The binder, an antibody Fv, covers a patch of a STAS domain-containing protein from Pseudomonadota where the end of a helix meets two loops and the strands that follow them. This surface mixes arginines and acidic side chains with two prolines and exposed backbone. Nothing here has been assayed: all structures and effects on binding are a model's predictions.

Target: MRLASHLDLGAAAPLLAEFKRARRQPIEVDASAVERIGGLCLQALLAAEATWRADSVPFRIVQPSQSFVEALRLAGAESILMPEATQ

Starting design: VH: EVQLQESGPSLVKPSQTLSLTCSVTGVSITNNKLNWIRKFPGNKFEYMGYIFYRNLTDYNPSLKSRISFTRDTSKNQFYLKLNSVTTEDTATYYCAIGKNFIWGAGTTVTVSS VL: DVVMTQSPVSLPVSLGDQASISCRSSQSLVMSNGDSWLHWFLQKPGQSPKLLIYKASNRASGVPDRFSGSGSGTDFTFKISRVEAEDLGVYFCFQAYKAPITFGGGTKLEIK

Numbering runs sequentially along each chain, not by an antibody scheme. Binder residues are marked heavy or light. Each step makes a substitution in the template, meaning the best design so far, and is compared with it.

## Step 1: light S32T

Light S32T is predicted to retain the template's affinity. In CDR-L1, light Ser32 hydrogen-bonds to target Glu28 through both backbone and side chain, and also to target Arg60. Threonine keeps both Glu28 bonds and packs against that residue, but loses the Arg60 bond. The exchange appears even, and serine stays.

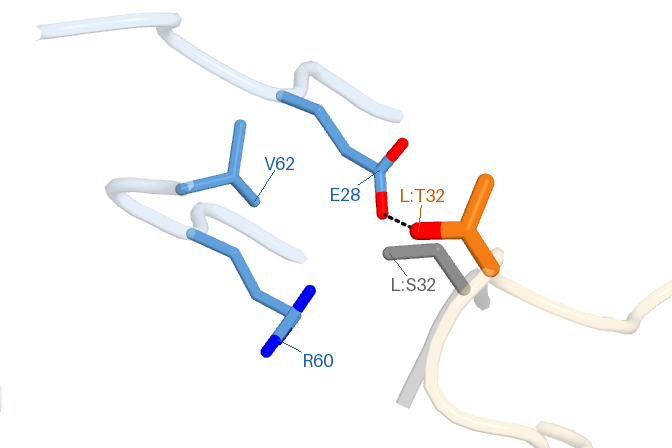
Light S32T near target Glu28, Arg60 and Val62, with the old side chain gray, the new one orange and target residues blue. The close-ups each come from a single predicted structure, whose polar contacts are dashed; the text follows the consensus of the predictions, so the two can differ.

## Step 2: light M31D

Modelled binding deteriorates sharply after light M31D. Light Met31, in CDR-L1, lies against target Pro26, Glu28, Pro58 and Arg60. The variant has no reliable pose, but a short, charged aspartate probably cannot span this patch and may be repelled by Glu28.

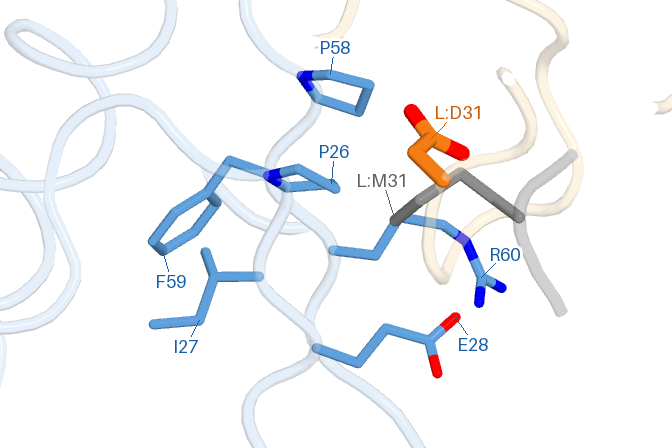
Light M31D laid onto the template's pose, with target Pro26, Ile27, Glu28, Pro58, Phe59 and Arg60.

## Step 3: light P100E

The light P100E variant is expected to bind more weakly than the template. Both side chains at this CDR-L3 position only graze target Arg24. Elsewhere, heavy Lys33 gains a hydrogen bond to the target Asp55 backbone but stops packing against target Ala54, heavy Tyr50 loses its bond to target Arg23, and light Ala96 leaves target Ser56. The proline may therefore hold the loop in a shape that positions other contacts.

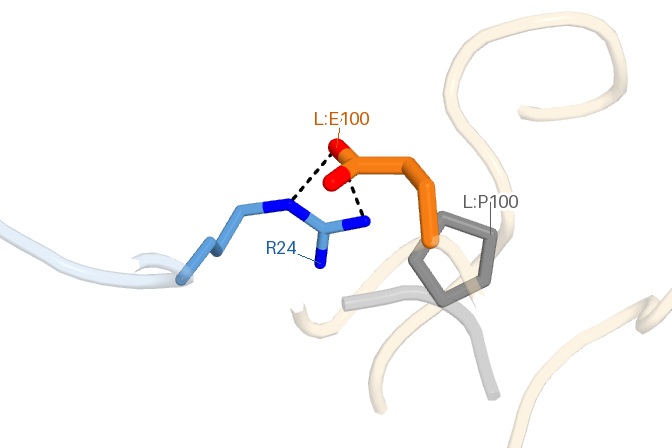
Light P100E beside target Arg24.

## Step 4: light D35L

The light D35L change is computed to be neutral for binding. Light Asp35, in CDR-L1, sits near the similarly charged target Glu84, whereas leucine makes no stable target contact. Removing the charge brings no clear gain, suggesting that the repulsion costs little, and aspartate stays.

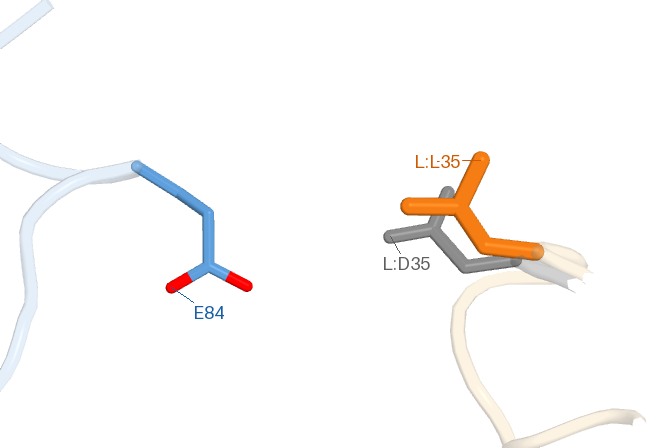
Light D35L with target Glu84.

## Step 5: heavy K99Q

The heavy K99Q substitution enhances predicted affinity. Heavy Lys99, in CDR-H3, scarcely reaches target Arg53 near the helix end. Glutamine packs against that residue and hydrogen-bonds to its backbone, plausibly because a neutral amide approaches an arginine more readily than another positive charge does. This variant becomes the template.

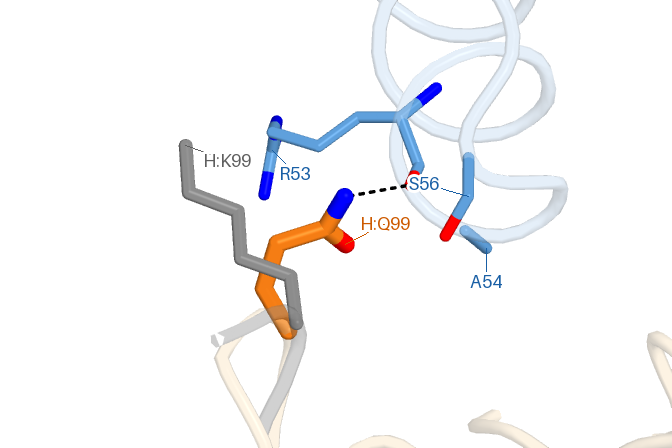
Heavy K99Q with target Arg53, Ala54 and Ser56.

## Step 6: light Y97G

With light Y97G, predicted affinity falls far below the template's. Light Tyr97, in CDR-L3, rests on target Pro26 and Pro58, one from each loop. The variant cannot be placed with confidence. Glycine removes the ring and adds backbone flexibility, either of which could contribute.

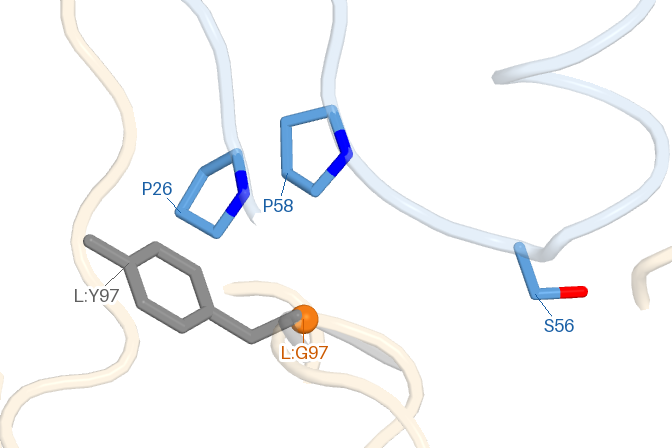
Light Y97G laid onto the template's pose, with target Pro26, Ser56 and Pro58.

## Step 7: light S32I

After light S32I, computed binding deteriorates greatly. In this template, light Ser32 bonds to target Glu28 through its backbone and hydroxyl, while isoleucine yields no dependable pose. Since threonine is tolerated and is also β-branched, the missing hydroxyl or the extra bulk is a likelier cause than branching.

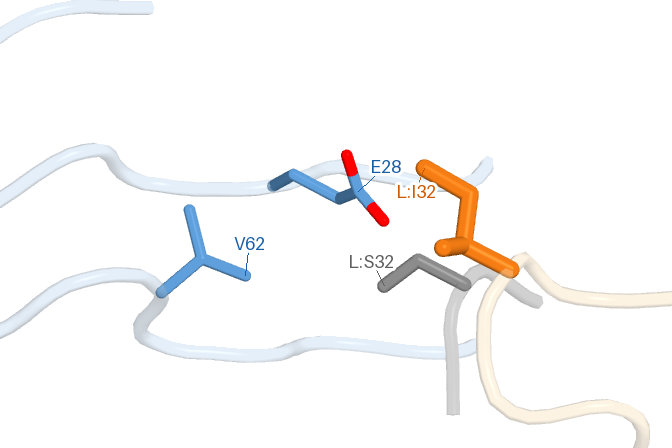
Light S32I with target Glu28 and Val62.

## Step 8: light I101L

For light I101L, binding is expected to be much weaker than the template's. Both isomers at this CDR-L3 position pack against target Ser56, but with leucine, light Tyr97 loses contact with target Pro58. Altered branching may shift the loop, although this small difference in contacts does not fully explain so large a drop.

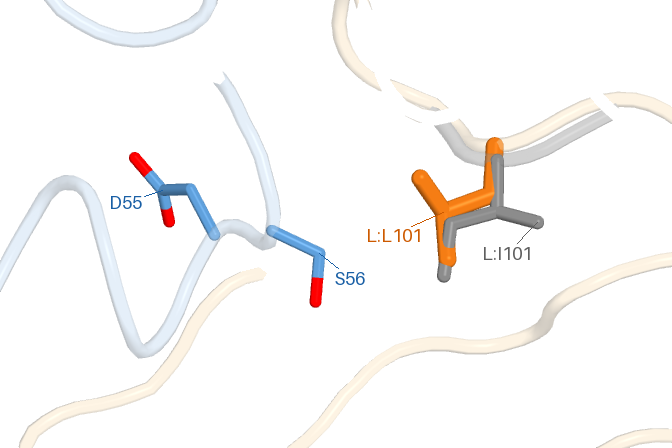
Light I101L with target Asp55 and Ser56.

## Step 9: heavy K33V

The heavy K33V change severely hurts modelled binding. Heavy Lys33, in CDR-H1, packs against target Ala54 and hydrogen-bonds to its backbone and to target Ser56. No trustworthy pose emerges for valine, which presumably lacks both the reach and the donor group needed at the helix end.

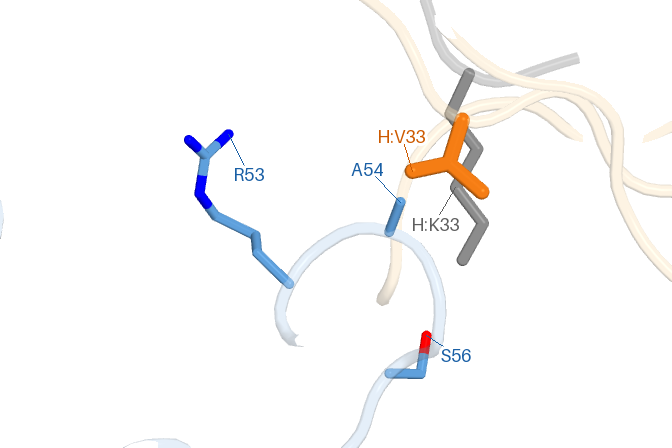
Heavy K33V laid onto the template's pose, with target Arg53, Ala54 and Ser56.

## Step 10: heavy L56E

The heavy L56E substitution reduces predicted affinity. In the template, heavy Leu56 of CDR-H2 touches target Thr51. Glutamate finds no lasting partner, and the neighbouring heavy Thr57 loses its backbone hydrogen bond to target Arg23. Either these losses or the new charge could be responsible.

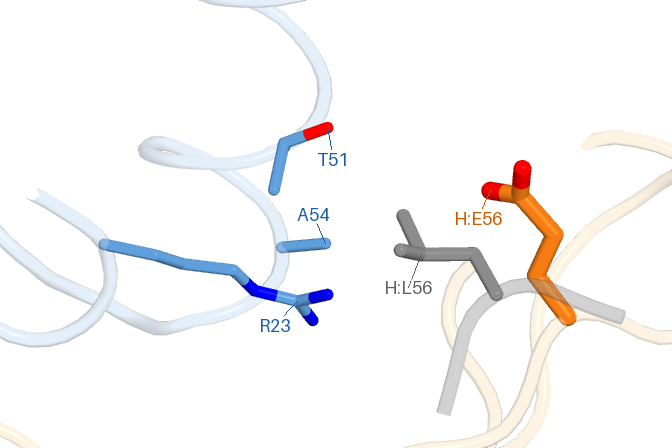
Heavy L56E with target Arg23, Thr51 and Ala54.

## Step 11: heavy L56S

With heavy L56S, the template's predicted affinity is retained. Serine gives up the same contacts with target Thr51 and Arg23 as glutamate does. Those contacts thus seem dispensable, and glutamate's penalty more likely reflects its own charge or size. The template keeps leucine.

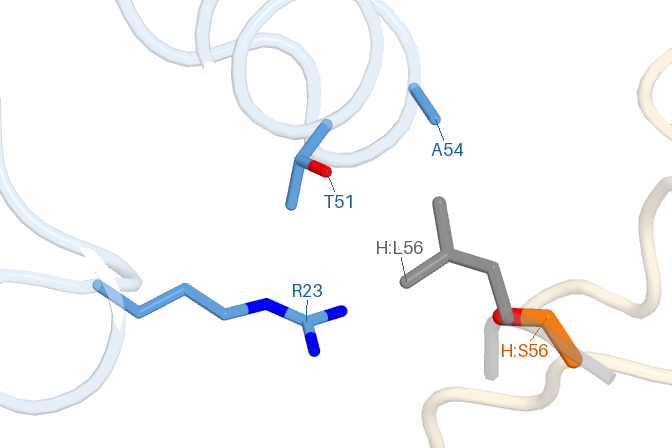
Heavy L56S with target Arg23, Thr51 and Ala54.

## Step 12: light A99R

Predicted binding deteriorates steeply after light A99R. Light Ala99, in CDR-L3, packs against target Arg24, and their backbones share a hydrogen bond. The variant's placement is uncertain, but such a close approach probably leaves little room for a long, positive side chain beside a target arginine.

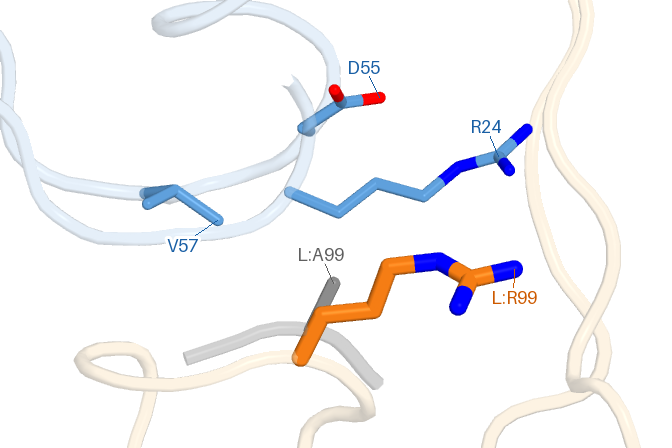
Light A99R with target Arg24, Asp55 and Val57.

## Step 13: heavy Y50M

The heavy Y50M variant is expected to bind far more weakly than the template. Heavy Tyr50, in CDR-H2, hydrogen-bonds to target Arg23 and Asp55 while lying against target Ala54 and Asp55. Methionine gives no reliable pose. It lacks both ring and hydroxyl, so their contributions cannot be separated.

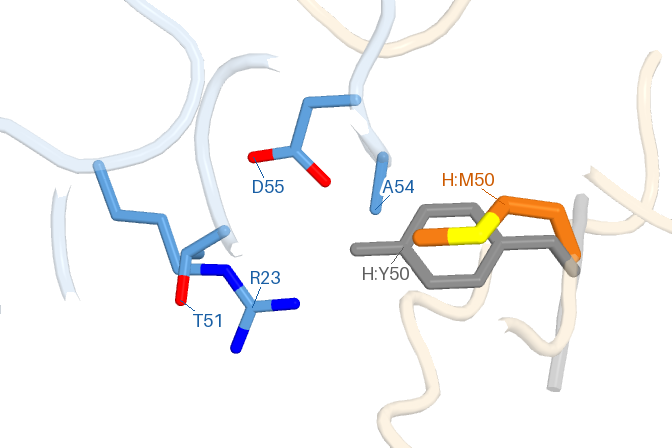
Heavy Y50M with target Arg23, Thr51, Ala54 and Asp55.

## Step 14: light Y97E

The light Y97E change badly hurts computed binding. The ring covering target Pro26 and Pro58 gives way to a carboxylate, and the complex is no longer confidently modelled. Together with the glycine result, this suggests that the prolines need a broad nonpolar partner.

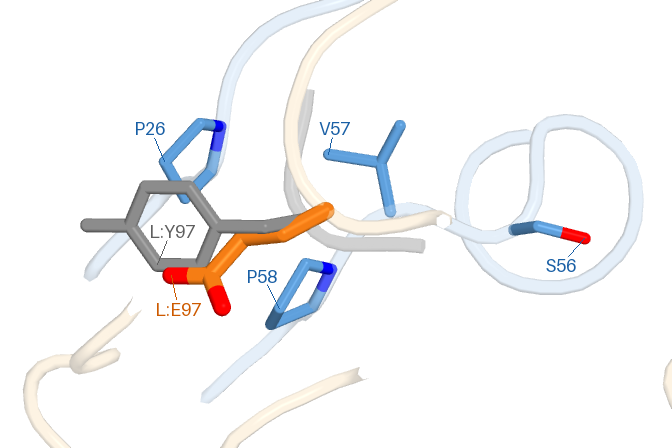
Light Y97E laid onto the template's pose, with target Pro26, Ser56, Val57 and Pro58.

## Step 15: light S32T

The light S32T substitution, now on the template carrying heavy K99Q, is again neutral for predicted affinity. Threonine keeps the side-chain hydrogen bond to target Glu28 and adds packing there, but loses the backbone bond. A small hydroxyl-bearing residue appears sufficient, and serine remains.

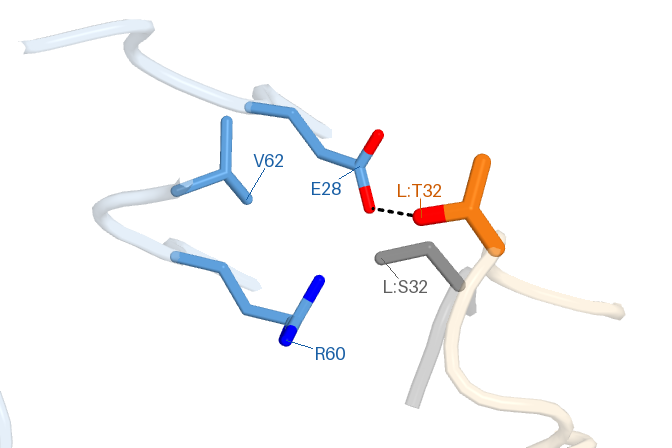
Light S32T with target Glu28, Arg60 and Val62.

## Step 16: light W37Y

With light W37Y, predicted affinity improves over the template's. Tryptophan and tyrosine at this framework position both pack against target Pro58, so the contacts alone do not explain the gain. The smaller ring may fit more comfortably beside the proline. This variant becomes the template.

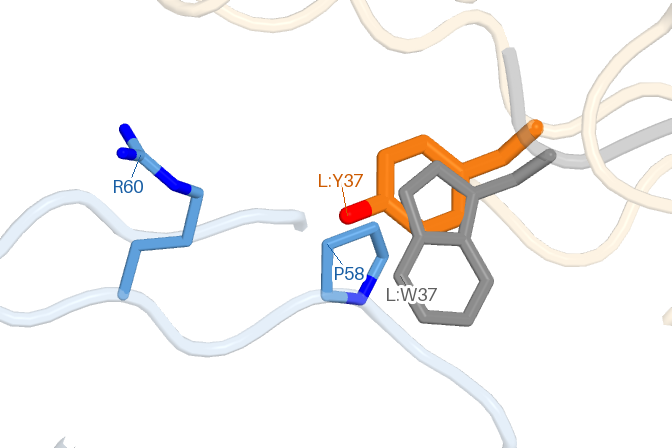
Light W37Y with target Pro58 and Arg60.

## Step 17: light Y97F

Modelled binding remains comparable after light Y97F. In this template, light Tyr97 contacts only target Pro26, while phenylalanine also reaches target Pro58. Set against glycine and glutamate, this implies that the ring matters and the hydroxyl adds little. Tyrosine is kept.

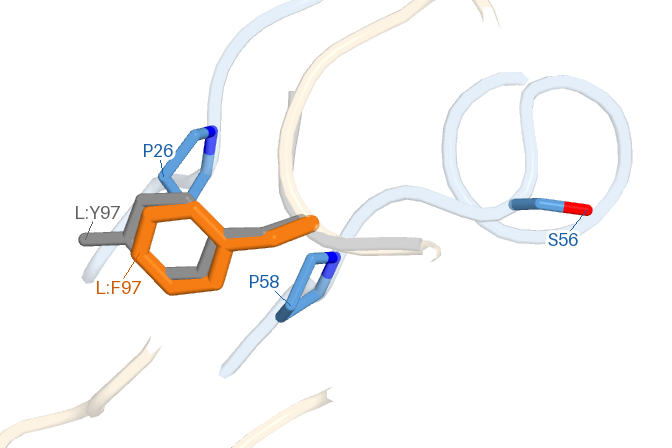
Light Y97F with target Pro26, Ser56 and Pro58.

## Final design

The best design carries heavy K99Q + light W37Y and is predicted to bind far better than the starting design. Its interface is modelled with moderate confidence. Heavy Gln99 still packs against target Arg53, although the hydrogen bond seen in step 5 is absent.

Final sequence: VH: EVQLQESGPSLVKPSQTLSLTCSVTGVSITNNKLNWIRKFPGNKFEYMGYIFYRNLTDYNPSLKSRISFTRDTSKNQFYLKLNSVTTEDTATYYCAIGQNFIWGAGTTVTVSS VL: DVVMTQSPVSLPVSLGDQASISCRSSQSLVMSNGDSYLHWFLQKPGQSPKLLIYKASNRASGVPDRFSGSGSGTDFTFKISRVEAEDLGVYFCFQAYKAPITFGGGTKLEIK

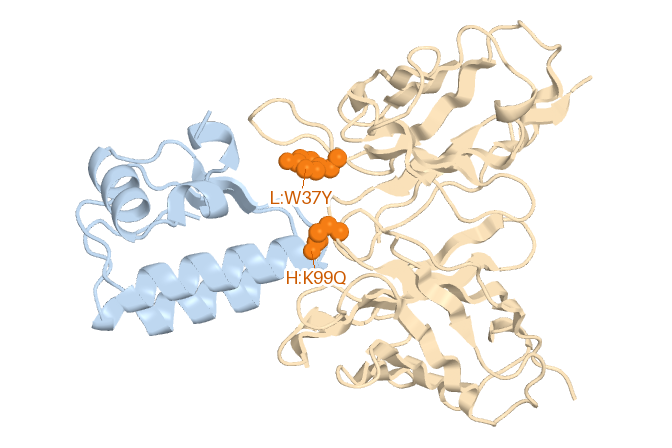
The final complex, with the target pale blue, the binder pale orange and the side chains changed by heavy K99Q + light W37Y as orange spheres.

## What the target wants from a binder

The predictions favor nonpolar cover over target Pro26 and Pro58: methionine at light 31, an aromatic ring at light 97, and tyrosine in preference to tryptophan at light 37. Around the helix end, they favor the hydrogen bonding and packing of heavy Lys33 and Tyr50, with neutral glutamine rather than lysine at heavy 99, beside target Arg53. They also favor serine or threonine at light 32 for target Glu28, a small residue at light 99 against target Arg24, and proline and isoleucine at light 100 and 101.

Light 35 accepts leucine and heavy 56 accepts serine, without predicted benefit. The substitutions to avoid, by these predictions, are acidic residues at light 31, 97 or 100 or heavy 56, isoleucine at light 32, arginine at light 99, valine at heavy 33, loss of the ring at light 97 or heavy 50, and even the seemingly conservative leucine at light 101.